# Tuning a minibinder against a carboxymuconolactone decarboxylase family protein

Target, from Actinomycetota: MTAIRPLDFDQLDAGLRAAVSARYERLGYLGDFYRHLAHQPHALIAFDTFTEACKAALGPPLAETIALTVASALDNAYERHQHERLAVRYGLGREWVADVERLDPDAADTLLDDTQRAVQRFALSALDVQTTTSATRLDDVVRVSDEPTAAAVALLTGRFVAHALISRALRLQPAVPSIFEDGFDGS

Starting 65-residue binder: MEMSEKLKEFLREEVSEYNLSPEEKERVEAEVIASFEAFTEVTGVEDEDFLKIYILRQIELALIY

The site is mostly helical. Binder helix 2 lies along target Ala14 to Arg26, while helix 3 crosses an acidic patch at target Asp48 and Glu52. The binder's tail reaches target Tyr29 and Gln82, and its first loop meets target Arg89 and Tyr90.

Nothing here was measured: both structures and binding effects are computed. All substitutions are in the binder, and each mutant is built from and compared with the running best.

## Helices 2 and 3 and the tail

The first mutant, p.Glu60Asn, is a better predicted binder. In helix 3, Glu60 forms a salt bridge with target Lys55 but sits near target Glu52 and Glu64. Asn60 hydrogen-bonds to that lysine and still touches target Leu86, so it probably relieves repulsion while keeping a polar partner. It is carried forward.

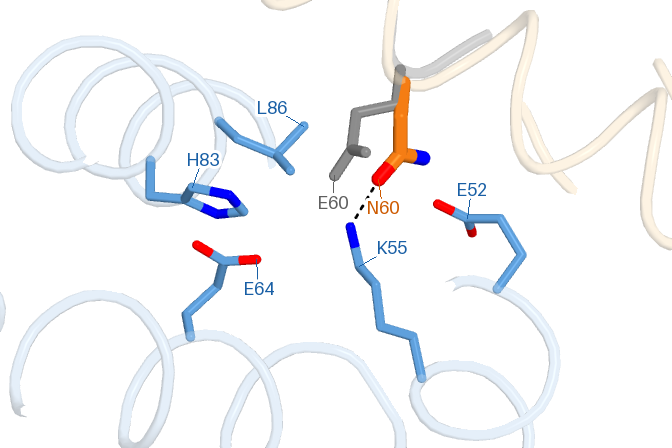
Position 60 in p.Glu60Asn, with the old side chain gray, the new one orange, and target residues including Glu52, Lys55 and Glu64 blue. In every panel, a dashed line is a polar contact in that particular model; the discussion ignores those that don't recur across predictions.

In helix 2, p.Val42Tyr is predicted to weaken binding. Valine rests against target Ala14 and Ala18, whereas tyrosine covers Ala14 and Gly15, and binder Phe39 loses its contact with that glycine. The ring may be displacing its neighbor. The running best is unchanged.

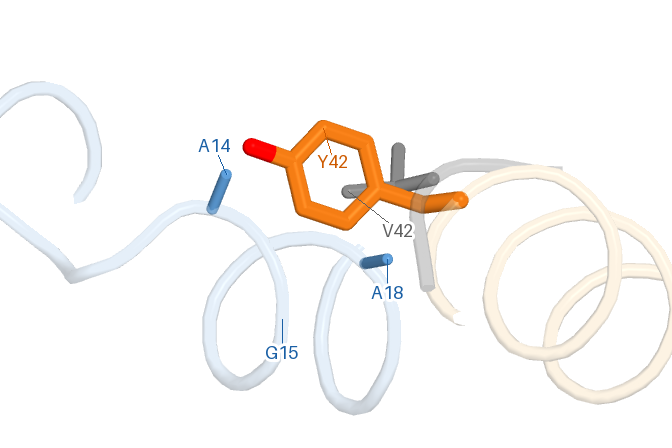
The p.Val42Tyr substitution beside target Ala14, Gly15 and Ala18.

At the C-terminus, p.Tyr65Arg gives a poorer predicted binder and is dropped. Arginine keeps target Leu27 and Tyr29, hydrogen-bonding to the latter, and reaches Val176. However, it gives up packing with target Arg23 and Gly31 and a hydrogen bond to Gln82. Binder Gln58 also loses its bond to target Arg23, and these losses seem to outweigh the gains.

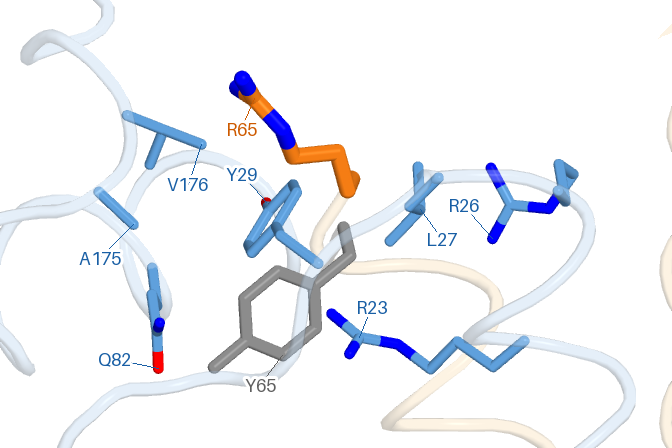
The p.Tyr65Arg substitution among target Arg23, Leu27, Tyr29, Gln82 and Val176.

With p.Gln58Phe in helix 3, predicted binding is about the same. A hydrogen bond to target Arg23 is traded for packing against target Ala19. Binder Leu61 and Ile64 gain backbone bonds to that arginine, while binder Ser35 and Tyr54 lose hold of the alanine. The changes apparently cancel, and Gln58 stays.

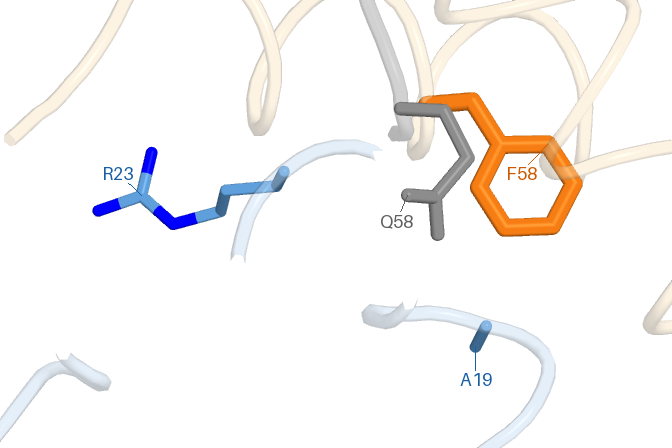
The p.Gln58Phe substitution with target Ala19 and Arg23.

The triple p.Val42Tyr/p.Arg57Met/p.Leu61Phe is predicted to bind more tightly and becomes the running best. In helix 3, Met57 still lies against target Asp48 and Glu52, shedding arginine's salt bridges to them but also its like-charge proximity to target Lys55 and Arg159. Phe61 keeps leucine's contacts with target Arg23 and Tyr34, adding Asp48 and a backbone bond to Arg26. Tyr42 again covers target Ala14 and Gly15. Since it was unfavorable alone, the helix 3 pair probably supplies the gain, though their shares cannot be separated.

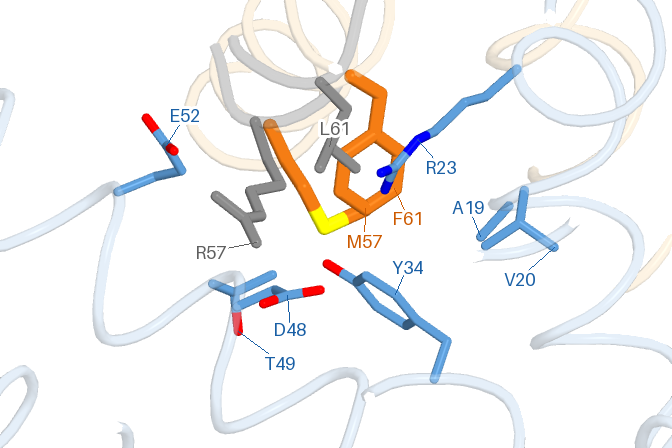
The p.Arg57Met/p.Leu61Phe pair facing target Arg23, Tyr34, Asp48 and Glu52.

In the tail, p.Ile64Lys is predicted to strengthen binding and is kept. Isoleucine leans on target Arg23. Lysine instead lies along target Gln82 and His83, hydrogen-bonds to the histidine and forms a salt bridge with Glu79, while the backbone bond to target Arg26 survives. A long chain with a charged tip seems well suited to this polar patch.

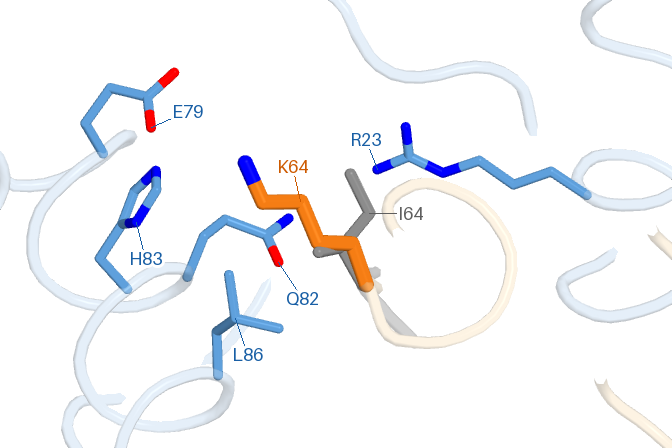
The p.Ile64Lys substitution near target Arg23, Glu79, Gln82 and His83.

At the end of helix 3, p.Phe61Tyr/p.Ala62Thr/p.Leu63Ile makes a far poorer predicted binder and is discarded. Tyr61 gains a hydrogen bond to target Asp48 but loses its backbone bond to Arg26. Positions 62 and 63 keep their partners, yet binder Lys64 loses its links to target Arg26 and Glu79. Threonine and isoleucine are β-branched and might distort the helix end, but no substitution is isolated.

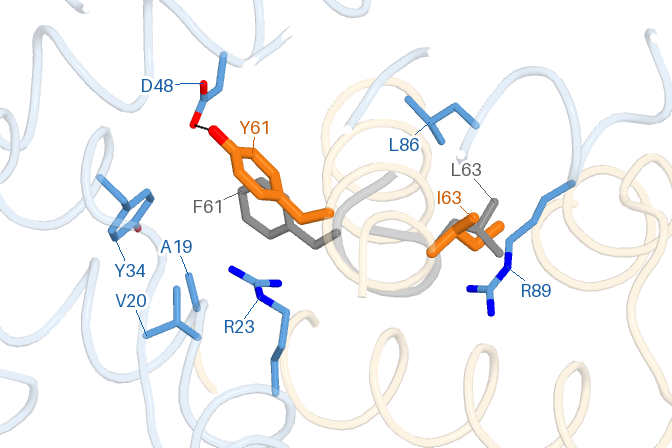
The p.Phe61Tyr/p.Leu63Ile pair with target Arg23, Tyr34, Asp48, Leu86 and Arg89.

The mutant p.Ser35Lys/p.Met57Leu/p.Tyr65Gln is predicted to bind much more weakly and is also set aside. It has no reliable modelled placement, so only the old contacts can be read. Ser35 grazes target Ala18 and Ala19, Met57 covers the acidic patch, and Tyr65 now rests on target Arg85 and Val176. Crowding by lysine or lost packing could each contribute.

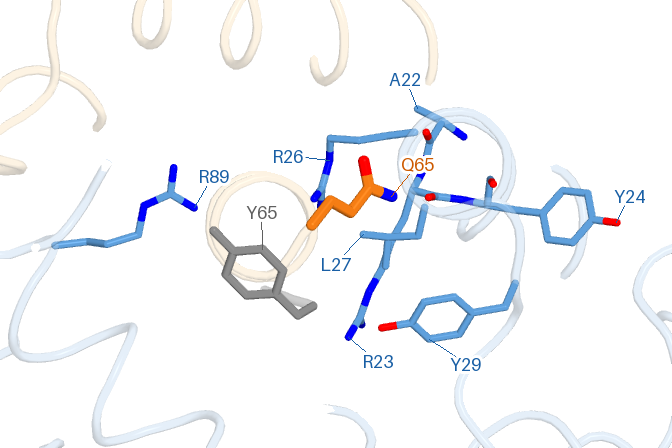
The p.Tyr65Gln substitution, overlaid on the earlier design's pose, near target Arg23, Arg26, Leu27 and Tyr29.

## The rim and the end of helix 3

Next, p.Glu13Lys/p.Ala38Arg is a better predicted binder, and both substitutions are carried forward. In helix 2, Ala38 hardly reaches target Ala18, whereas Arg38 hydrogen-bonds to target Ser21 and pairs with the charge of Glu25. Position 13, in helix 1, makes no lasting target contact either way. Arg38 is the likelier cause, although a longer-range effect of Lys13 is possible.

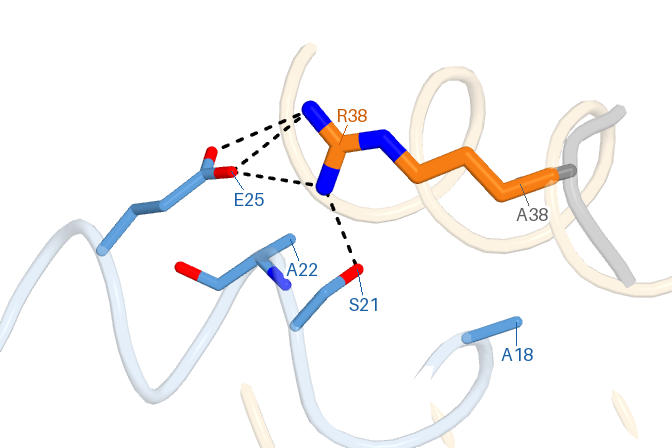
The p.Ala38Arg substitution beside target Ala18, Ser21, Ala22 and Glu25.

Trimming a helix 3 side chain with p.Ile59Ala is predicted to weaken binding, so Ile59 stays. Neither residue steadily touches the target, so direct contacts do not explain this. Elsewhere, binder Asn19 gains contacts, but Glu24, Phe39 and Leu56 lose theirs with target Arg89, Gly15 and Glu52, respectively. Isoleucine may help hold the binder's helices in position.

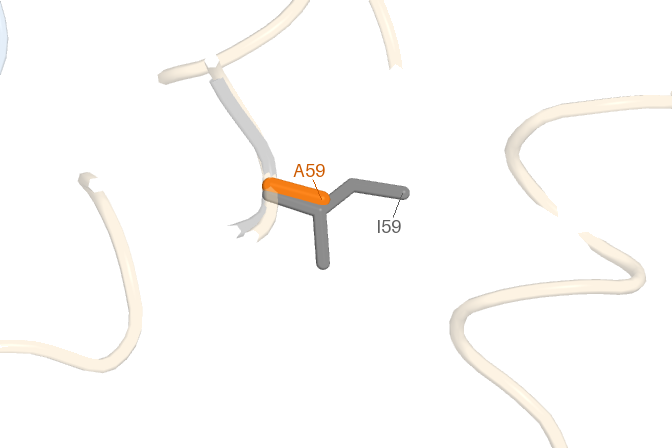
The p.Ile59Ala substitution, with no target residue close enough to draw.

The combination p.Tyr18Trp/p.Ala62Gly/p.Tyr65Glu is a poorer predicted binder and is not kept. In the first loop, Trp18 extends tyrosine's contact with target Tyr90 to Pro60, Leu86 and Arg89. Gly62 retains the backbone bond to target Arg26. Glu65 gains a salt bridge to target Arg85 but trades backbone bonds to Arg23 and Gln82 for one to Tyr29, and binder Lys64 leaves target His83. A flexible glycine and a missing ring may loosen the tail.

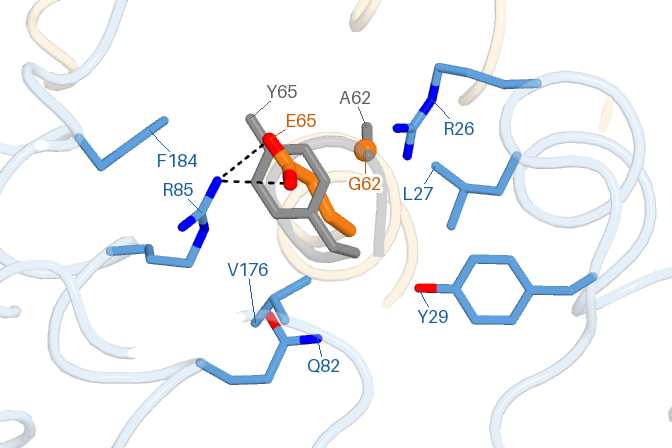
The p.Ala62Gly/p.Tyr65Glu pair near target Arg26, Tyr29, Gln82, Arg85 and Val176.

Predicted binding is far weaker for p.Arg38Met/p.Leu63Phe/p.Tyr65Leu, leaving the running best in place. The mutant cannot be positioned with confidence. Methionine cannot reproduce Arg38's salt bridge to target Glu25, Phe63 may fit poorly where leucine meets target Leu86 and Arg89, and Leu65 lacks the ring that lay by target Arg85, Val176 and Phe184. Any of these could matter.

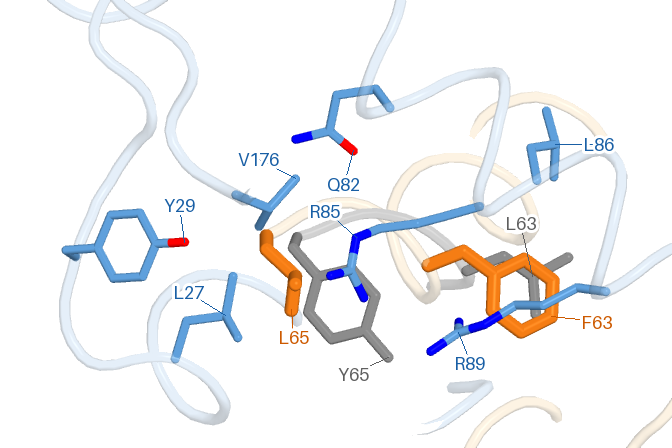
The p.Leu63Phe/p.Tyr65Leu pair with target Tyr29, Arg85, Leu86, Arg89 and Val176.

## The first loop and the helical faces

The mutant p.Tyr18Gln/p.Ile53Gly/p.Gln58Met is a much poorer predicted binder and is dropped. Its bound arrangement is uncertain. Beforehand, Tyr18 touches target Tyr90, Ile53 sits on target Thr49 and Ala53, and Gln58 bonds to the backbone of target Ala19. Glycine removes a packing side chain and may destabilize helix 3, though the other substitutions could share the blame.

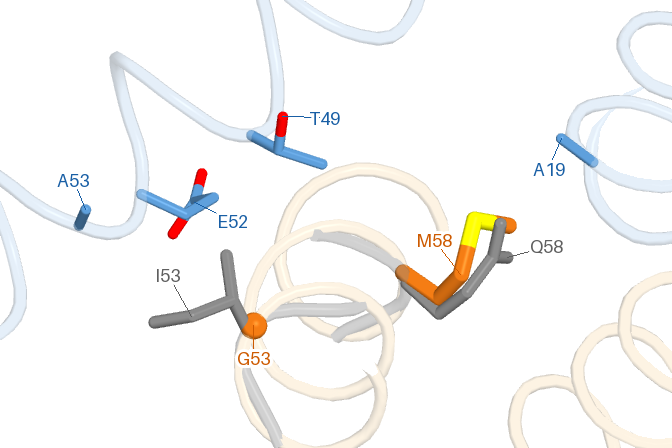
The p.Ile53Gly/p.Gln58Met pair, overlaid on the earlier design's pose, with target Ala19, Thr49, Glu52 and Ala53.

Combining p.Glu24Ile/p.Phe39Ile/p.Leu63Met is predicted to weaken binding greatly, and none is retained. No dependable complex emerges. In helix 2, Ile24 cannot make glutamate's salt bridge to target Arg89, and Ile39 removes the ring over target Gly15. Leu63 also holds that arginine, so disturbing two of its partners at once may be costly.

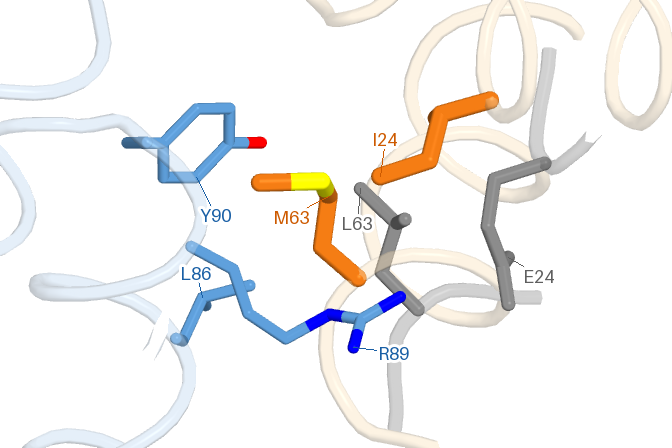
The p.Glu24Ile/p.Leu63Met pair around target Leu86, Arg89 and Tyr90.

With p.Glu17Thr/p.Arg27Asp/p.Gln58Phe, the design is predicted to bind more tightly and becomes the running best. In helix 2, Arg27 presses against target Arg26 and lies near Arg89, both also positive; Asp27 has no persistent contact. Thr17, in helix 1, settles against target Tyr90, which glutamate only brushed. Phe58 swaps a hydrogen bond to target Ala19's backbone for packing on that residue. Since Phe58 alone made little difference in an earlier background, relief of repulsion is a plausible but unisolated explanation.

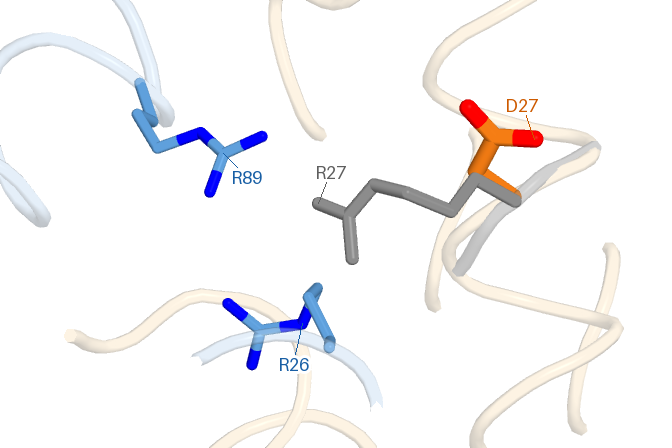
The p.Arg27Asp substitution with target Arg26 and Arg89.

One turn along helix 2, p.Glu31Tyr is a far poorer predicted binder, so Glu31 stays. Both side chains touch target Ala22, but tyrosine loses the packing and salt bridge with target Arg26, and binder Leu20 loses target Arg89. A bigger ring apparently cannot replace that charge pair.

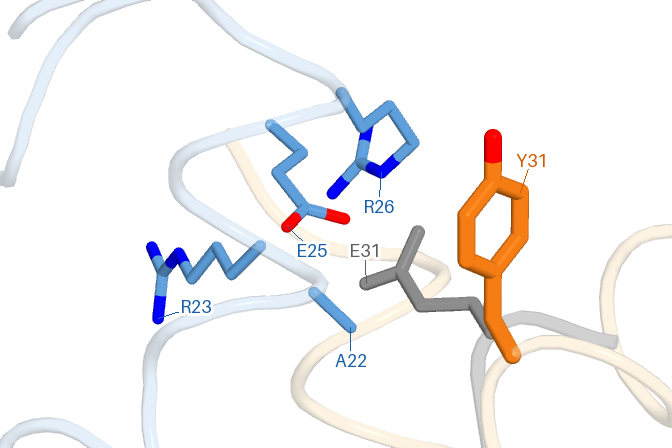
The p.Glu31Tyr substitution beside target Ala22, Arg23, Glu25 and Arg26.

## The whole interface

The best design overall carries p.Glu13Lys/p.Glu17Thr/p.Arg27Asp/p.Ala38Arg/p.Val42Tyr/p.Arg57Met/p.Gln58Phe/p.Glu60Asn/p.Leu61Phe/p.Ile64Lys. It is a far better predicted binder than the start, with a confidently modelled interface.

Its sequence: MEMSEKLKEFLRKEVSTYNLSPEEKEDVEAEVIASFERFTEYTGVEDEDFLKIYILMFINFALKY

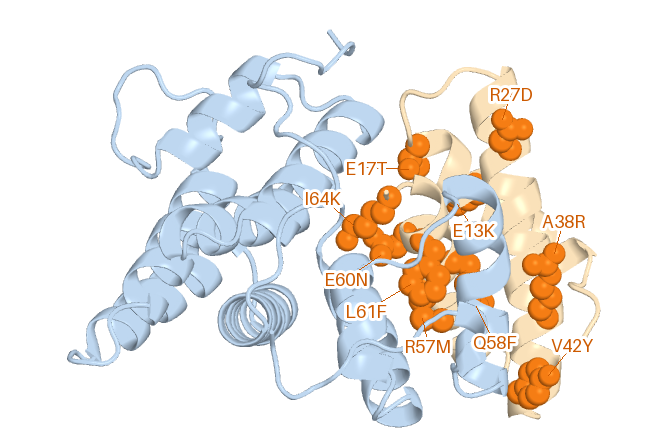
The final complex, with the target pale blue, the binder pale orange and side chains that differ from the start as orange spheres.

The predictions favor matching charge locally. Single substitutions support acidic Glu31 opposite target Arg26, neutral polar Asn60 between target Glu52 and Lys55, and Lys64 by target Gln82 and His83, although its salt bridge to Glu79 is absent from the final model. Combined mutants suggest a basic residue at binder position 38 for target Glu25, an acid at 24 for target Arg89, and no positive charge at 27.

For packing, they favor hydrophobic binder residues Ile53, Met57, Phe61 and Leu63, on evidence from combinations, along with aromatic Tyr65 and the supporting Ile59. They disfavor the tested combinations that put glycine into helix 3 or β-branched residues at its end, where the binder's backbone, running into the tail, hydrogen-bonds to target Arg23, Arg26, Gln82 and Arg89.